Researcher: This site sets a cluster of aspartates beside a hydrophobic patch, with basic residues around the edges. How does a nanobody satisfy all three? The target is a nucleotidyltransferase domain-containing protein from Bacteroidota.

Target sequence: MLHDYVDICRELVLSTIDSNRYAVFLFGSRARGNHFPHSDIDIGLWGNEEMDARTMLDLEEALENSMIPYKVDLVDFKRTDESFRKVALENIVIWNSPPAFHWPLTTTTVH

Starting nanobody, numbered sequentially along its chain: EVQLVESGGGVVQPGGSLRLSCVASRIILIDDTMAWYRQTPGNQRDWLATILSSGDQFYADSVKGRFTVSRDNAKNTVYLQMNSLRPEDTALYYCRDVDSNYWGQGTLVTVSS

Folding the sequences together gives this model.
Amino acid sequence: MLHDYVDICRELVLSTIDSNRYAVFLFGSRARGNHFPHSDIDIGLWGNEEMDARTMLDLEEALENSMIPYKVDLVDFKRTDESFRKVALENIVIWNSPPAFHWPLTTTTVH
Amino acid sequence: EVQLVESGGGVVQPGGSLRLSCVASRIILIDDTMAWYRQTPGNQRDWLATILSSGDQFYADSVKGRFTVSRDNAKNTVYLQMNSLRPEDTALYYCRDVDSNYWGQGTLVTVSS
């Protein structure tokens, strides 16, 4: 069986966070399609509030105990600046978009 | 508790180069998202560059192509290589641990003939 580790990552993250409260998306080199085969997986998490520490620890623990052989970077976009977001959102793959969540107009999705 | 200490600031002529260092007092930089900012008097801190634990780098348009962020996890240090410096790069430069929201004290860069 072929392992789609990005898809395993998506399933783990979505099963752990409250999908009604947080947008979840792939960004960075894997979303741009210019990554090395063993590149880390960069995941954006974005809600109206900063992700609480318990939830972040639960995500980290679930990913660490998984079969995913790459590092998974979890970035709480509520903690980031608008200038960073403009650059980081230029190429993303959306995994979850809560009904009330509004993406910046400059967001460019792939897939 | 994390303490971040920036160093490497100084006076340099236009077109010159400087390399800033940010050393954390504890071994927490391995997995943290780290960023560089700068501030002039009376203004907000401006984001310059971010490096993820993956090594992925993001830059503000004002510094893209001139500044390079990097990390050396063995030394618990993040660097900002600044090339082709301009007078408008004169500022107090800060590093930030984005995951913990800790800031350093800043290191002054003056670009002047």

Modeller: Every structure and effect on binding here is computed, not measured. The binder's W47, T50 and F58 cover the patch around target F84, while its S53 and S54 hydrogen-bond to target D73 and D42. CDR3 meets target R79.

Researcher: Do L29F and D32Y in CDR1, with Q57K in CDR2, leave the binder's affinity intact?

Modeller: Yes, predicted affinity is about the same. None of these positions holds a steady contact before or after. The starting design remains the parent sequence.

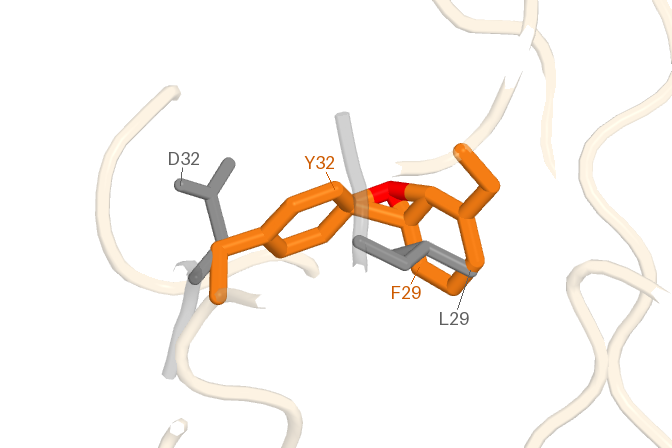
L29F and D32Y have no target residue near enough to draw; close-ups show old side chains gray, new ones orange and target residues blue. Each close-up shows one of several predicted models, with close polar atoms joined by dashes; the text goes by what most predictions agree on, which may be fewer bonds.

Researcher: Tell me whether S54H, D56H and F58L, all in CDR2, affect binding.

Modeller: They seem to: predicted binding weakens sharply. Binder position 54 loses its hydrogen bonds to target D42 and D73, though H56 now bonds to D42. L58 no longer reaches target F27. Either loss could matter.

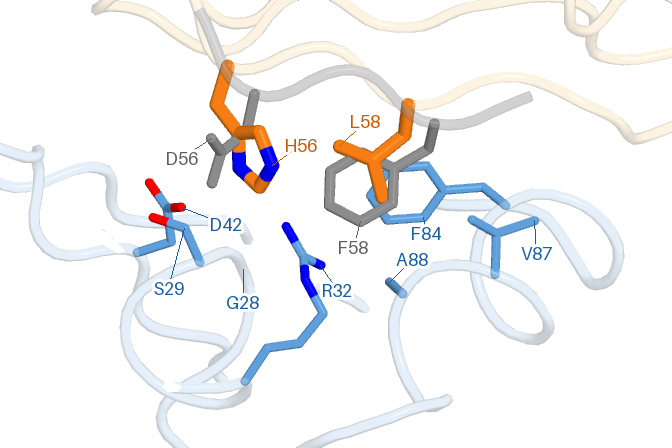
F58L and D56H with target G28, D42, F84 and V87.

Researcher: Suppose S53L, S54N and D56L were introduced. What would happen?

Modeller: Binding would probably weaken greatly, and no reliable pose emerges. Leucine cannot supply the side-chain hydrogen bond from binder S53 to target D73, and asparagine may fit less well than serine beside target D42.

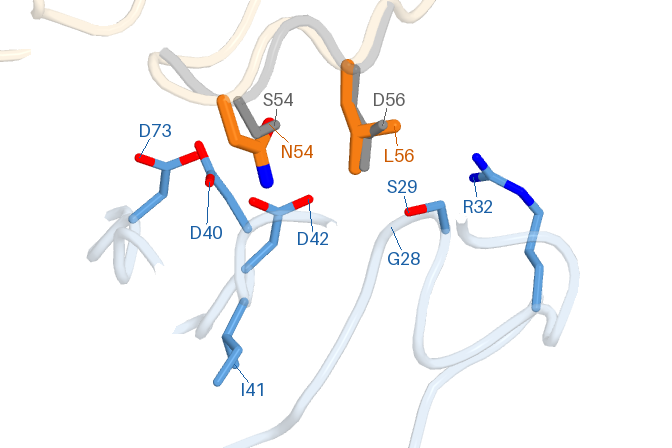
D56L and S54N laid onto the parent pose, with target S29, D40, D42 and D73.

Researcher: Does affinity survive L29Y, F58V and CDR3's D99L?

Modeller: No, predicted affinity drops steeply, with no dependable placement. The binder's F58 spans target F27, F84, V87 and A88, which valine is probably too small to do, though the changes aren't separated.

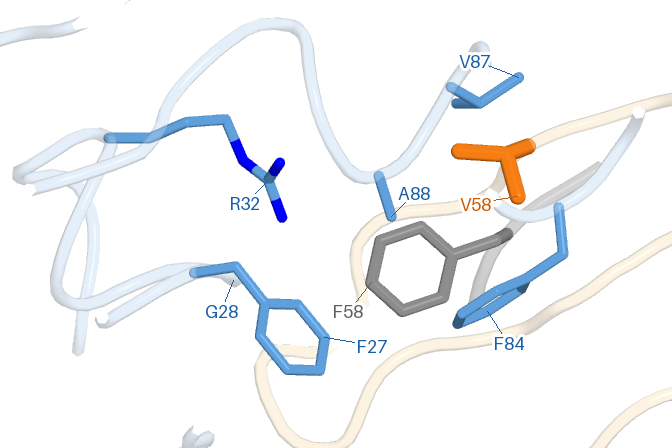
F58V with target F27, F84, V87 and A88.

Researcher: Tell me whether I30L, D56L and F58I make a difference.

Modeller: Apparently so: modelled binding is far weaker and the pose uncertain. Isoleucine keeps binder position 58 hydrophobic but lacks the broad ring. D56L also removes a side chain that hydrogen-bonds to the backbone of target S29.

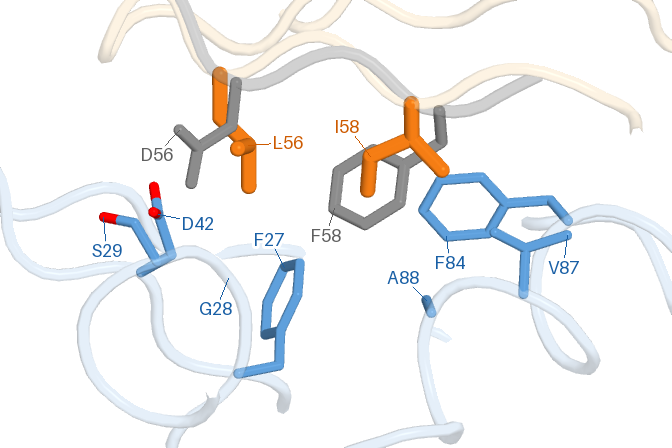
F58I and D56L with target F27, S29, D42 and F84.

Researcher: Suppose the binder carried S53E, S54H and F58Y.

Modeller: It would probably bind far more weakly, and it finds no settled pose. The ring survives, but E53 could bring negative charge against target D73, and histidine may crowd the spot serine occupies beside target D42.

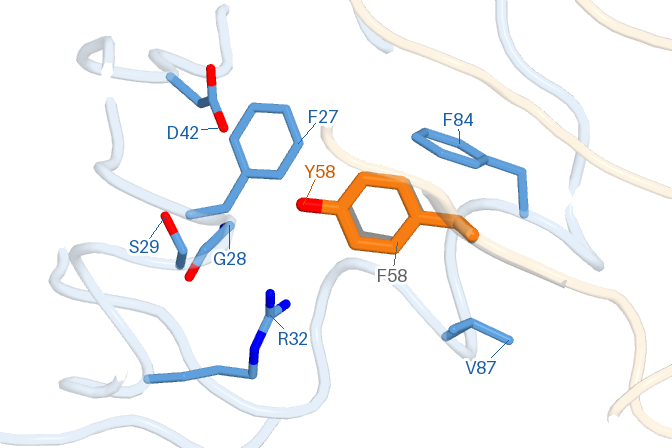
F58Y laid onto the parent pose, with target F27, R32, F84 and V87.

Researcher: Do I30L, S53D and D56G preserve affinity?

Modeller: Yes, predicted affinity holds, and the parent sequence stays. Binder D53 sits near the like-charged target D73 but forms a salt bridge with target K71, which binder I30 and D31 no longer engage. G56 gives up the bond to target S29 but removes a charge beside target D42. These effects may cancel.

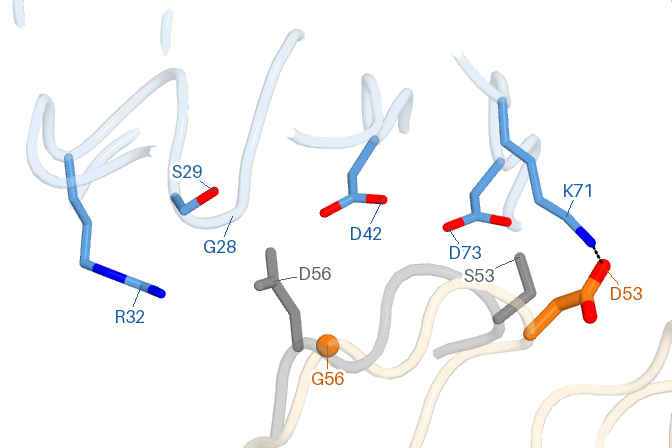
S53D and D56G with target S29, D42, K71 and D73.

Researcher: Tell me whether F58R, with R96G and V98I in CDR3, alters binding.

Modeller: It seems to: predicted binding falls greatly, without a credible pose. Arginine puts charge where the binder meets the hydrophobic patch, and glycine removes the side chain that bonds to the backbone of target R79.

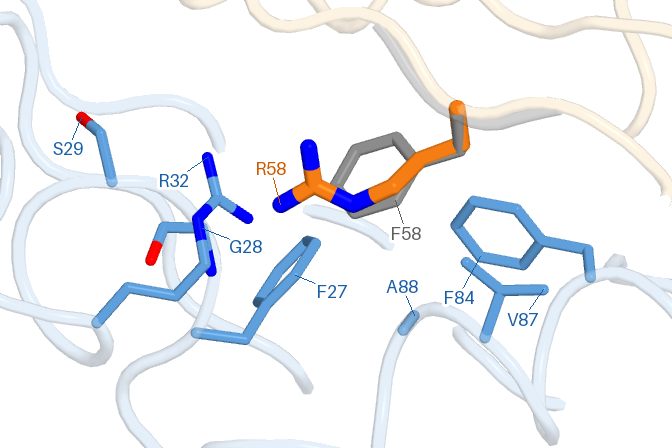
F58R laid onto the parent pose, with target F27, F84, V87 and A88.

Researcher: Suppose we introduce L52V, S54D and S100E.

Modeller: Binding would likely be much weaker, and the placement is unresolved. Valine shortens the binder side chain resting against target F27 and D42, while D54 would probably be repelled by target D40 and D42. Binder S100 only grazes the target.

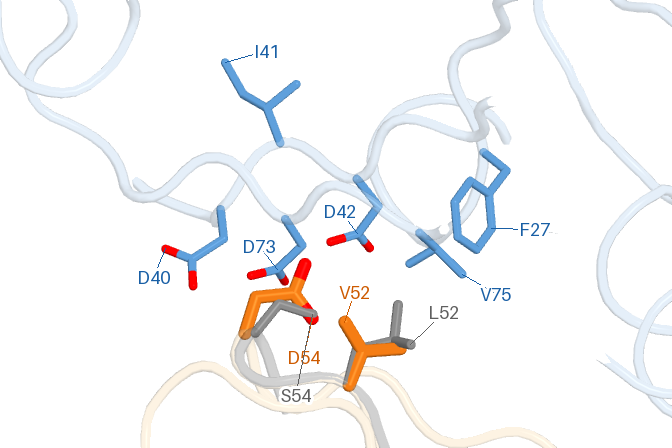
L52V and S54D laid onto the parent pose, with target F27, D40, D42 and D73.

Researcher: Is affinity intact after L52I, Y59E and D99E?

Modeller: No, computed affinity drops heavily, with no trustworthy pose. Isoleucine's branching may fit poorly against target F27, or E59 may add unwelcome charge near target V87. The original contacts don't settle it.

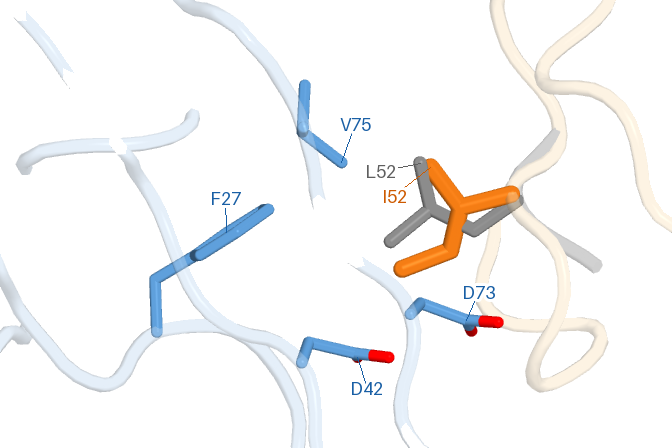
L52I laid onto the parent pose, with target F27, D42, D73 and V75.

Researcher: Tell me whether I30A, L52W and F58K affect binding.

Modeller: They appear to: predicted binding is far poorer and the pose doubtful. Tryptophan may be too bulky beside target F27, and lysine replaces the binder's ring on the hydrophobic patch with a charged chain.

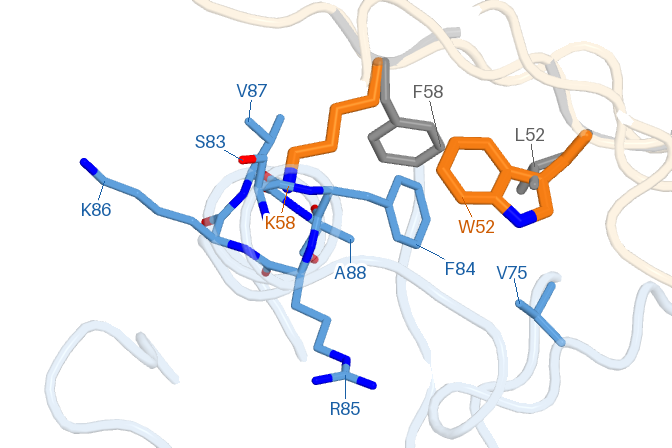
F58K and L52W laid onto the parent pose, with target V75, F84, V87 and A88.

Researcher: Suppose D31W, T33N and S54D were made together.

Modeller: Binding would probably weaken greatly, with no convincing pose. Binder D31 can no longer pair with target K71, but trial 7 tolerates losing that bridge. D54 among the target's aspartates is the likelier problem.

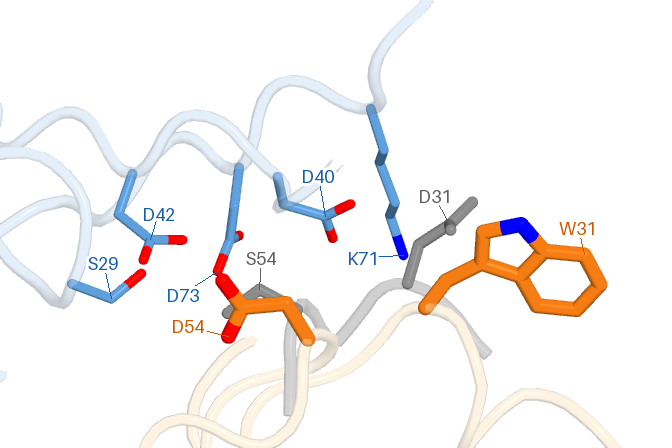
S54D and D31W with target D40, D42, K71 and D73.

Researcher: Do L29I, D56T and D99L leave affinity intact?

Modeller: Predicted affinity actually increases, and this becomes the parent sequence. Binder T56 rests against target G28 and hydrogen-bonds to D42, replacing a like-charge pairing. Binder L99 keeps its backbone bond to target R79 and now nestles against that residue. The binder's F58 and V98 also gain target R32 and T80, respectively, while I29 makes no steady contact. No change is isolated, but D99L evidently needn't be harmful, despite trial 4.

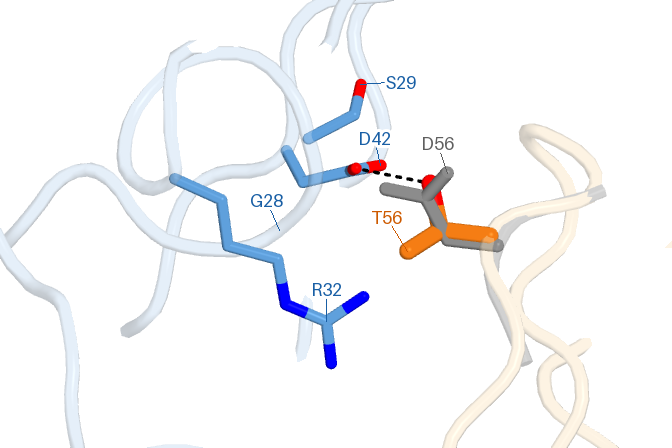
D56T with target G28, S29, R32 and D42.

Researcher: Tell me whether L52M, S54R and R96Q affect this parent's binding.

Modeller: They seem to: predicted binding weakens sharply, leaving no reliable pose. Arginine complements the target's aspartates in charge but may be too large. Q96 also forfeits the salt bridge that binder R96 now makes with target D81.

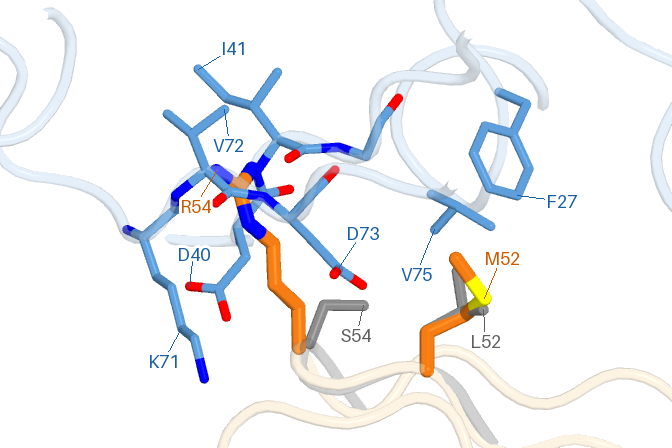
L52M and S54R laid onto the parent pose, with target F27, D40, D42 and D73.

Researcher: Suppose I30S, D32K and S100D were introduced.

Modeller: Binding would likely improve, and these changes carry forward too. Direct contacts explain little: binder S30 only brushes target K71, and K32 and D100 hold no steady contact. Elsewhere, binder Q57 gains a backbone bond to target R32 and L99 reaches target V75, while R96 loses its bond to target R79. The benefit may be indirect.

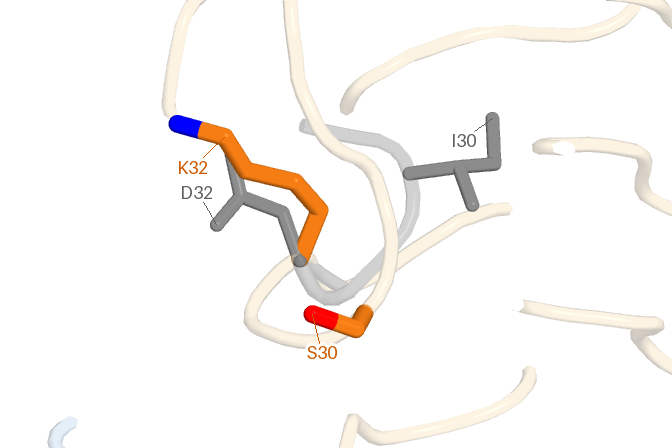
I30S and D32K, with the old binder laid onto the new pose and no target residue near enough to draw.

Researcher: Does affinity hold with T50V, S54I and Y59F?

Modeller: No, predicted affinity drops steeply and the binder sits differently. Its position 50 leaves target F84 to graze I94 and W95, and its I54 lies against target H111. Each change removes a hydroxyl, including the one that bonds to target D42, which may have anchored the pose.

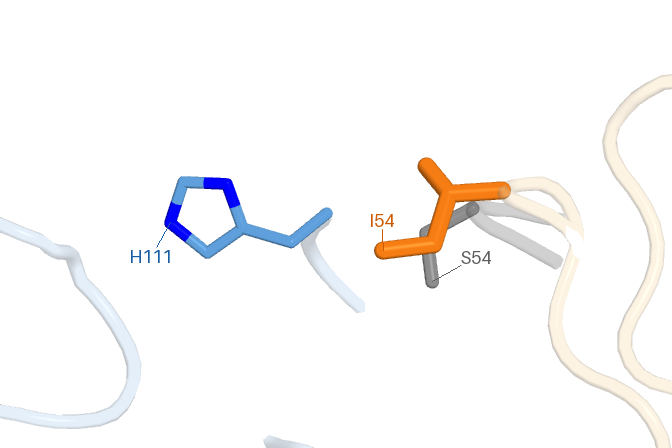
S54I with target H111, the old binder laid onto the new pose.

Researcher: Which design is best overall?

Modeller: That from trial 15, carrying L29I, I30S, D32K, D56T, D99L and S100D. Its interface is confidently modelled, and it is predicted to bind far better than the start.

Final sequence: EVQLVESGGGVVQPGGSLRLSCVASRIIISDKTMAWYRQTPGNQRDWLATILSSGTQFYADSVKGRFTVSRDNAKNTVYLQMNSLRPEDTALYYCRDVLDNYWGQGTLVTVSS

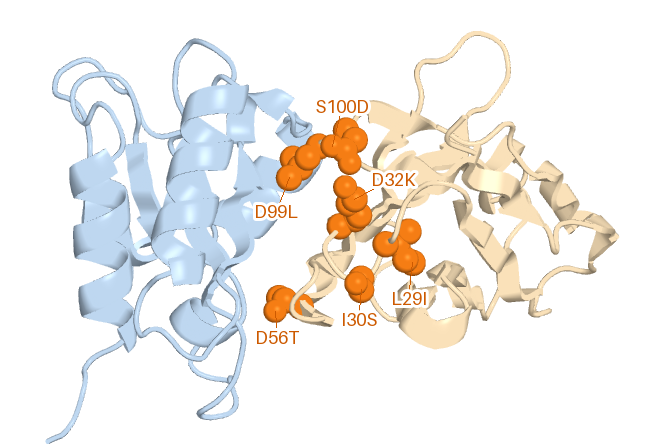
The final complex, with the target pale blue, the binder pale orange and changed side chains as orange spheres.

Researcher: What does this target want from a binder?

Modeller: The predictions favor covering the target's F27, F84, V87 and A88 patch with the binder's F58, supported by W47, T50 and L52. Facing target D40, D42 and D73, they favor small hydroxyl side chains at binder 53, 54 and 56. Binder Y37 and R96 hold target D81, while hydrophobic V98 and L99 lie along target V75, R79 and T80.

They disfavor bulk or negative charge at binder 54, shrinking or charging F58, and reshaping L52. Every trial altering one of those three fares far worse, though always alongside other changes. The binder's CDR1 positions 29, 30 and 32 appear more tolerant.